# Changes to a nanobody designed against an N-acetyltransferase

The target is an N-acetyltransferase from Pseudomonadota: MNVENDSTHHRFLARLPEGEGELIYRQIAPHTLELVHTEVDPKLRGRGVAEALAEAAIEHARTHGLHVVPTCPYVQRWLTKHPEHQDLIVARADAD

The starting nanobody, numbered sequentially along its chain: EVQLVESGGGLVQAGGSLRLSCVASGISLSNHFLAWYRQPPGNERDWVATIFDEDSGEADSVKGRFTVSRDNAKNTLYLQMNSLEPEDTATYYCWDFQESIWGQGTLVTVSS

Computed backbone of the complex, before any changes:
């Protein structure tokens, strides 16, 4: 599944014929990316779209030397199941 | 005012067990992204375990030995630590992401 970084609208975006999924983000400090909200078209439910969006966001953060503030509840749940990414997580108060 | 208070630390022999508690006041822990971290002497704070909703995860170094859990009725986060090793010696902190707060820590010392 292809996920784009739509930097103009500050989102990771997955487009399929049946609909779209997006993960909205914000650069809240030079080295910190806030993952704000995930929205997936109901028609895409069960297709792994939200997982693909979370994976893309985390890969982006890792390759750009960023920490993550996981405000989005889906990302919080996904990160709980992915201990290999816990080193990226910071609280908003610790954003740099 | 919002506070997290850890307890249950102490001195234990290798192979032993401890249960840490983190009691919240001023907030409900329900539906919060919660974690345990530890700071070994002279080192940085390391992630130990996370719990959100019904899901949890643990660092590889403690997997199978430590279990994080939550009791919403007691507004308490727990860390059950089994098969303790000297390398587990650290100050253990609980963390609430939504409130951006840490507890004061509880010291665990594991002797050989």
């Amino acid at each position: 599944m292809n996920v784009e970084n739509d930097s103009t609208h500050h989102r990771f975006l997955a487009r399929l014929p049946e609909g779209e999924g997006e993960l909205i983000y914000r650069q809240i400090a030079p080295h910190t990316l806030e993952l704000v909200h995930t929205e997936v078209d109901p028609k895409l439910r069960g297709r792994g779209v939200a997982e693909a969006l979370a994976e893309a966001a985390i890969e982006h953060a890792r390759t750009h030397g960023l920490h993550v503030v996981p405000t989005c509840p889906y990302v919080q749940r996904w990160l709980t199941k992915h201990p290999e990414h816990q080193d990226l997580i910071v609280a908003r108060a610790d954003a740099d | 005012e919002v506070q997290l208070v850890e307890s249950g630390g102490g001195l234990v022999q290798a192979g032993g067990s401890l249960r840490l508690s983190c009691v919240a006041s001023g907030i409900s822990l329900s539906n919060h992204f919660l974690a345990w971290y530890r700071q070994p002497p002279g080192n940085e704070r390391d992630w130990v375990a996370t719990i959100f909703d019904e899901d949890s995860g643990e660092a590889d170094s403690v997997k199978g030995r430590f279990t994080v859990s939550r009791d919403n009725a007691k507004n308490t986060l727990y860390l059950q630590m089994n098969s303790l090793e000297p390398e587990d010696t650290a100050t253990y902190y609980c963390w609430d992401f939504q409130e951006s707060i840490w507890g004061q820590g509880t010291l665990v010392t594991v002797s050989s």

All structures and outcomes here come from computational predictions of the complex, not from measurements.

## Tyrosine in place of Phe97

Tyrosine in place of Phe97, in the nanobody's CDR3, is predicted to weaken binding greatly. The phenylalanine rests against the target's Val69, Pro70, Thr71 and Ala91, whereas the candidate cannot be placed reliably. This largely nonpolar patch may offer an added hydroxyl no partner. The starting design remains the current lead.

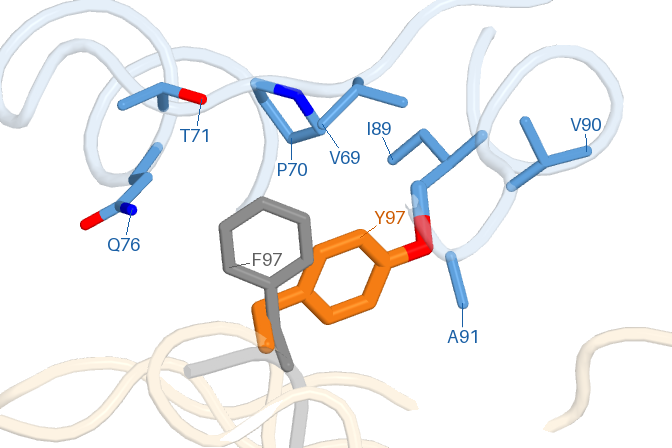
Tyrosine (orange) in place of Phe97 (gray), with target residues including Val69, Pro70 and Ala91 in blue. Only one of the repeated predictions is pictured each time, with dashes for its possible hydrogen bonds; only those that persist from model to model count as bonds in the text.

## Threonine, arginine and asparagine in place of Asp53, Ser56 and Gly57

With threonine in place of Asp53, arginine in place of Ser56 and asparagine in place of Gly57, all in CDR2, the candidate is predicted to bind much more weakly. Asp53 forms a salt bridge with target Arg77, while the other two only graze target Thr80. No dependable binding arrangement emerges. Making the loop more positive beside a basic helix may be responsible.

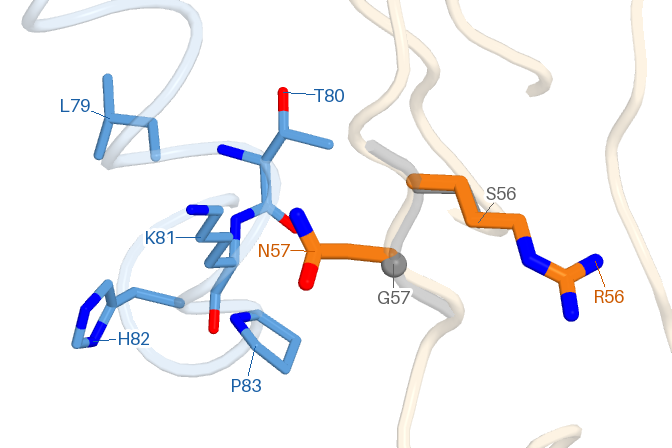
Arginine and asparagine in place of Ser56 and Gly57, overlaid on the earlier pose beside target Thr80, Lys81 and Pro83.

## Isoleucine, tyrosine and threonine in place of Phe33, Asp55 and Ser100

Isoleucine in place of Phe33, tyrosine in place of Asp55 and threonine in place of Ser100 are together expected to reduce affinity sharply. Phe33, in CDR1, lies against target Gln76 and Ile89; Asp55 pairs with target Arg77 and Lys81; and Ser100, in CDR3, skims the target's Ala91 to Ala93. The candidate's placement is uncertain, and no single change can be blamed.

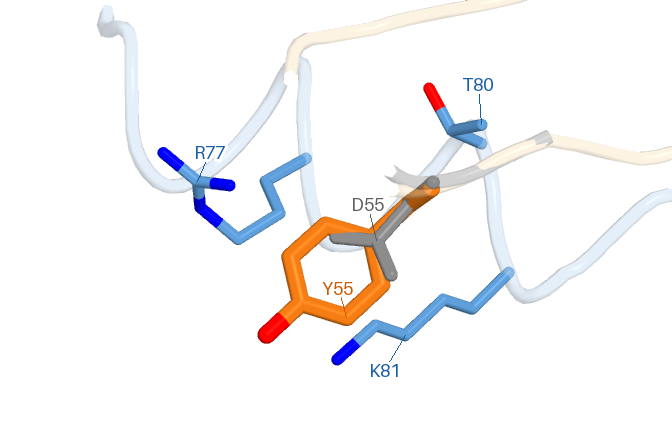
Tyrosine in place of Asp55, overlaid on the earlier pose beside target Arg77, Thr80 and Lys81.

## Proline in place of Phe97

Proline in place of Phe97 is expected to hurt badly. No clear binding mode remains. Proline probably cannot cover the patch around target Val69 and Pro70 as the aromatic ring does, and its constrained backbone may also distort CDR3.

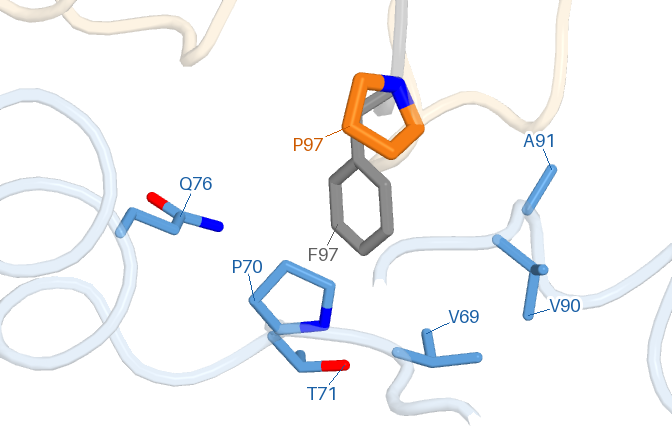
Proline in place of Phe97, with target Val69, Pro70, Thr71 and Ala91.

## Isoleucine in place of Thr50, glycines in place of Asp55 and Ser56

Predicted binding is far weaker with isoleucine in place of Thr50 and glycines in place of Asp55 and Ser56. Thr50, in CDR2, touches target Thr80 and hydrogen-bonds to target Gln86. The changes remove its hydroxyl and the charge of Asp55, and may loosen the loop. Any of these could explain why the candidate finds no definite position.

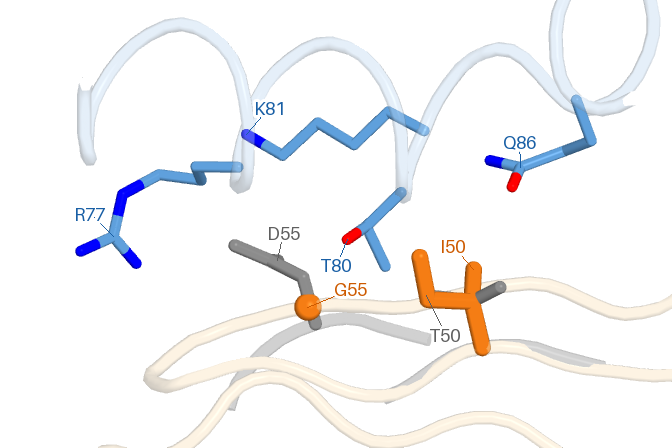
Isoleucine and glycine in place of Thr50 and Asp55, overlaid on the earlier pose beside target Arg77, Lys81 and Gln86.

## Glutamates in place of Asp53 and Asp55, threonine in place of Gly57

With glutamates in place of Asp53 and Asp55 and threonine in place of Gly57, the candidate is predicted to bind much more tightly. It becomes the current lead, carrying all three changes forward.

Glu53 keeps the salt bridge to target Arg77. Glu55 gives up the aspartate's salt bridges and lies along target Thr80 and Lys81. Thr57 meets target Thr80 and Pro83, where glycine hardly reached the surface. Elsewhere, the nanobody's framework Trp47 gains a hydrogen bond to target Gln86, its Phe52 trades target Pro73 for Thr80, and its Phe97 reaches target Gln76. Larger side chains seem to fit CDR2 more closely to the helix, though their contributions cannot be separated.

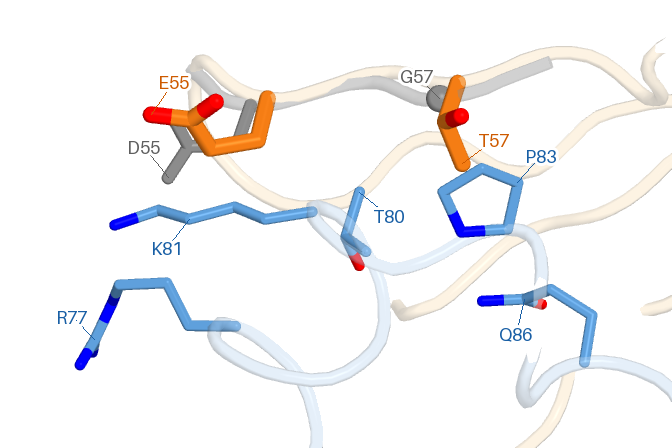
Glutamate and threonine in place of Asp55 and Gly57, with target Thr80, Lys81 and Pro83.

## Serine in place of Phe33

Serine in place of Phe33 is expected to reduce affinity greatly relative to the current lead. A small polar side chain probably leaves a gap where the ring meets target Gln76 and Ile89, although the modelled complex is too uncertain to show it.

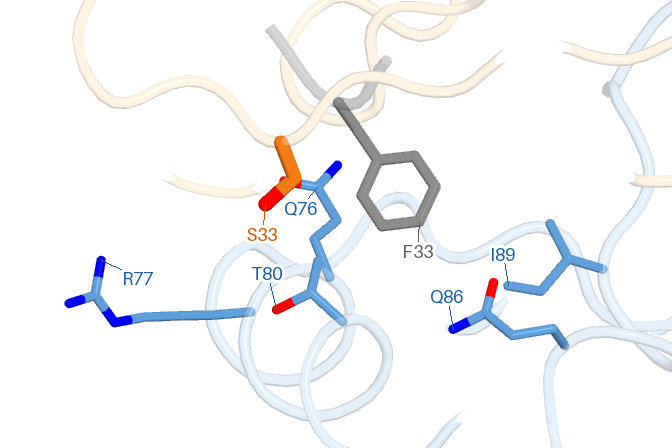
Serine in place of Phe33, with target residues including Gln76 and Ile89.

## Asparagine in place of Gln98

Asparagine in place of Gln98, in CDR3, is predicted to strengthen binding and joins the current lead. The glutamine hydrogen-bonds to target Gln76, while the shorter asparagine makes no lasting target contact. Meanwhile, the nanobody's Phe97 exchanges target Gln76 for Val90, and its Phe52 regains target Pro73. The benefit may therefore be indirect, with better seating of these rings outweighing the lost hydrogen bond.

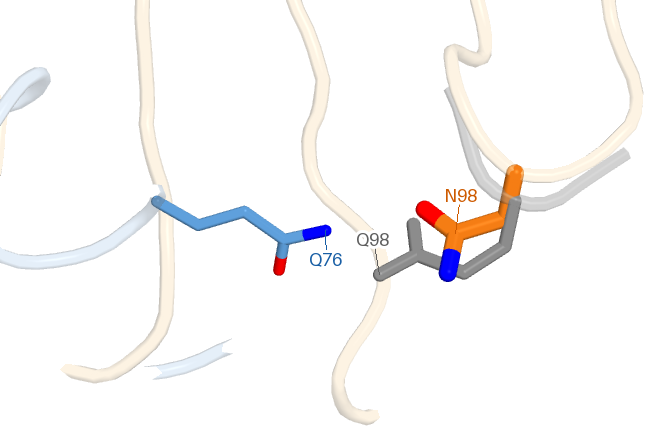
Asparagine in place of Gln98, with target Gln76.

## Leucine in place of Glu55

Leucine in place of Glu55 is expected to enhance affinity, and the change is kept. Leucine retains the contacts with target Thr80 and Lys81 and adds Arg77, although the nanobody's Phe52 again leaves target Pro73. Arginine and lysine carry their charges on long hydrocarbon stems, which plausibly make good neighbours for leucine even on a basic surface.

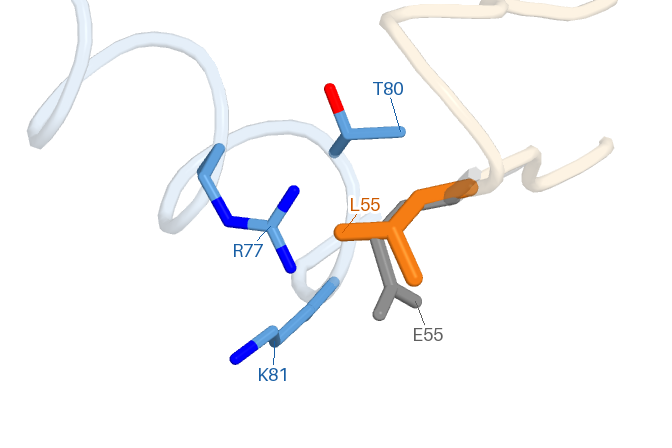
Leucine in place of Glu55, with target Arg77, Thr80 and Lys81.

## Tyrosine in place of Phe33

The candidate with tyrosine in place of Phe33 is predicted to bind more weakly than the current lead. The ring still touches target Gln76 but loses Ile89, and the nanobody's Trp47 loses its hydrogen bond to target Gln86. Accommodating the hydroxyl may shift the ring and disturb its surroundings.

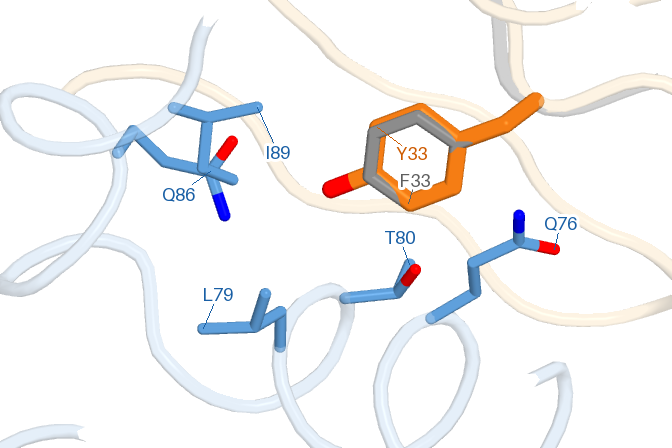
Tyrosine in place of Phe33, with target Gln76, Gln86 and Ile89.

## Lysine in place of Ser100

Lysine in place of Ser100 is expected to hurt severely. In the current lead, the serine nestles against target Ala93 and hydrogen-bonds to its backbone. The candidate has no trustworthy placement, perhaps because a long, charged side chain cannot reproduce so close an approach.

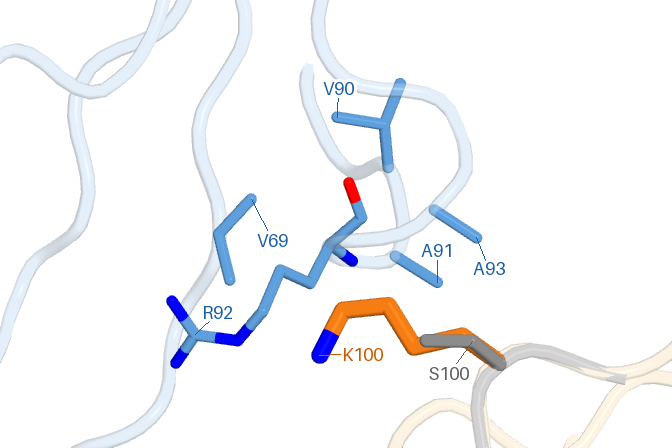
Lysine in place of Ser100, overlaid on the earlier pose beside target Ala91, Arg92 and Ala93.

## Arginine in place of Glu53

Arginine in place of Glu53 is predicted to weaken binding drastically. The glutamate both touches target Arg77 and pairs with its charge. Reversing the charge likely turns that attraction into repulsion, and no reliable complex results.

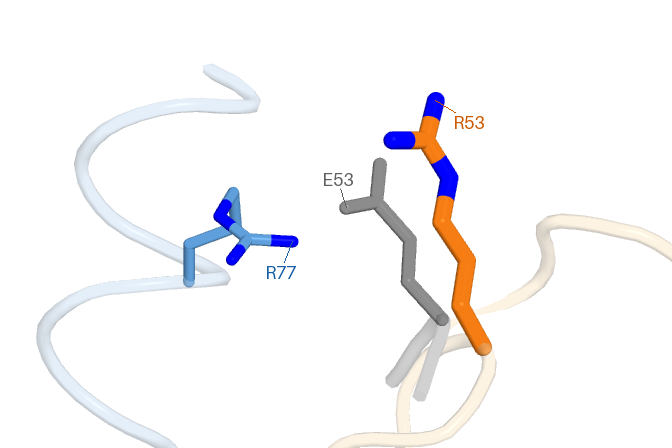
Arginine in place of Glu53, overlaid on the earlier pose beside target Arg77.

## Isoleucine in place of Phe52, glycines in place of Glu53 and Leu55

Expected affinity falls steeply with isoleucine in place of Phe52 and glycines in place of Glu53 and Leu55. Between them, the replaced side chains cover target Gln76, Arg77, Thr80 and Lys81 and supply a salt bridge. The candidate's position is unresolved, presumably because so much of the CDR2 contact surface disappears at once.

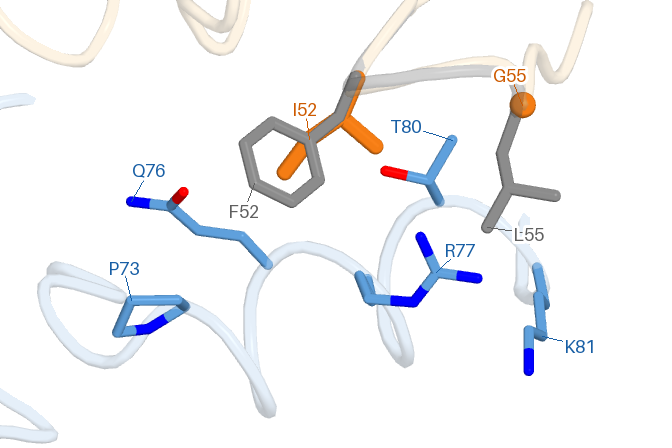
Isoleucine and glycine in place of Phe52 and Leu55, overlaid on the earlier pose beside target Arg77, Thr80 and Lys81.

## Tyrosine in place of Phe97, on the current lead

On the current lead, tyrosine in place of Phe97 is again predicted to weaken binding greatly. This time the contacts can be read: the ring keeps target Val69, Pro70, Val90 and Ala91 but loses Thr71. The nanobody also loses the Trp47 hydrogen bond to target Gln86 and the close fit of Ser100 against target Ala93. One hydroxyl appears to unsettle the wider interface.

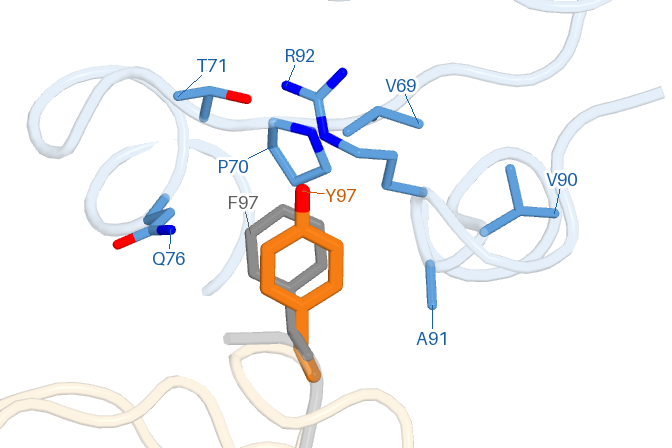
Tyrosine in place of Phe97, with target Val69, Pro70, Thr71 and Val90.

## Leucines in place of Phe52 and Glu53, valine in place of Thr57

A candidate with leucines in place of Phe52 and Glu53 and valine in place of Thr57 is predicted to bind far more weakly. It lacks the ring against the target helix, the Glu53 charge facing target Arg77 and a hydroxyl near target Thr80, and it settles into no convincing arrangement. The benefit of leucine at position 55 apparently does not extend to making CDR2 broadly aliphatic.

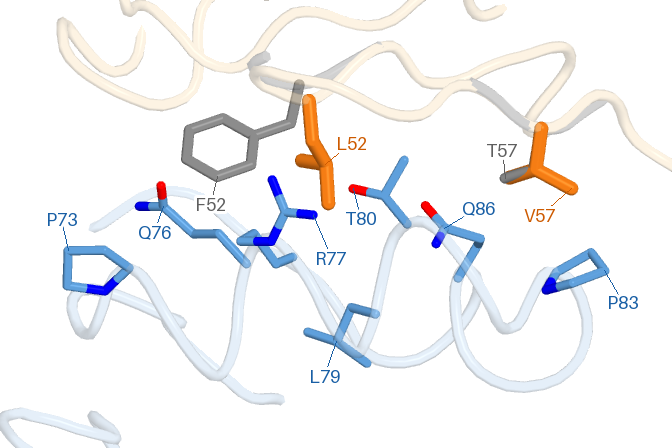
Leucine and valine in place of Phe52 and Thr57, overlaid on the earlier pose beside target Gln76, Arg77 and Thr80.

## Tyrosine in place of Thr57

Tyrosine in place of Thr57 is expected to reduce affinity sharply. The compact threonine sits against target Thr80. A large ring may not fit there, but the candidate's placement is too doubtful to establish a clash.

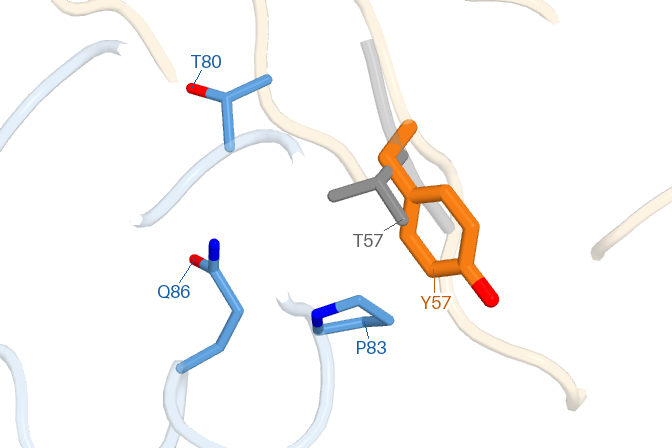
Tyrosine in place of Thr57, with target Thr80, Pro83 and Gln86.

## Glutamine in place of Glu58

Glutamine in place of Glu58, in CDR2, leaves predicted binding essentially unchanged, so the current lead stands. Both side chains only brush target Pro83, suggesting that this peripheral charge matters little.

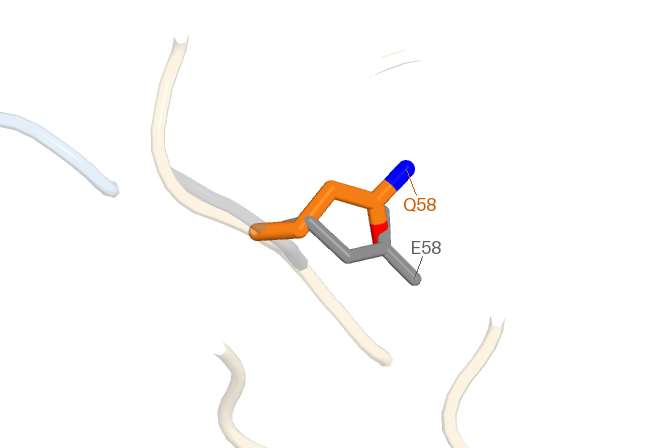
Glutamine in place of Glu58, with no target residue near enough to be drawn.

## Threonine in place of Ser100

Threonine in place of Ser100 is expected to hurt. It touches target Ala91 as well as Ala93, but loses the hydrogen bond to the Ala93 backbone, and the nanobody's Phe97 parts from target Val90. The extra methyl group may push the hydroxyl out of position.

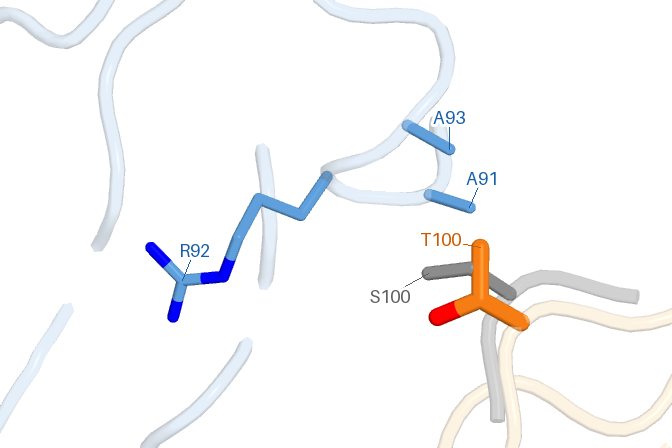
Threonine in place of Ser100, with target Ala91, Arg92 and Ala93.

## The resulting design

The best design has glutamate in place of Asp53, leucine in place of Asp55, threonine in place of Gly57 and asparagine in place of Gln98. Its interface is modelled with confidence, and it is predicted to bind much more tightly than the starting nanobody.

Its sequence: EVQLVESGGGLVQAGGSLRLSCVASGISLSNHFLAWYRQPPGNERDWVATIFEELSTEADSVKGRFTVSRDNAKNTLYLQMNSLEPEDTATYYCWDFNESIWGQGTLVTVSS

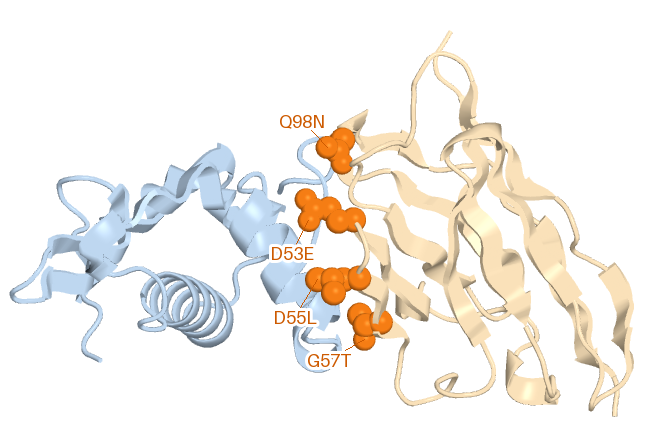
The whole final complex, with the target pale blue, the nanobody pale orange and the side chains that differ from the start as orange spheres.

## What this target wants from a binder

On the largely nonpolar surface formed by target Val69 to Thr71 and Ile89 to Ala91, the predictions favor aromatic rings: the nanobody's Phe33 and Phe97, alongside Trp95, which no candidate varies. At both phenylalanine positions, even tyrosine is disfavored. Nanobody position 100 prefers serine, which hydrogen-bonds to the target's Ala93 backbone, and position 98 prefers asparagine to glutamine despite losing a direct contact.

Along the target's helical stretch from Gln76 to Gln86, the predictions favor a mixed surface. The nanobody's Glu53 and its unchanged neighbour Glu54 form salt bridges with target Arg77. Its aromatic Phe52, nonpolar Leu55 and compact Thr57 gather around target Thr80, while its Trp47 and Thr50 hydrogen-bond to target Gln86. The roles of Trp47, Thr50, Phe52 and Glu54 rest mainly on contacts, since none is changed alone.

The predictions argue against a positive charge at nanobody positions 53 or 100, a bulky ring at 57, small replacements at 33 or 97, and stripping several CDR2 side chains at once.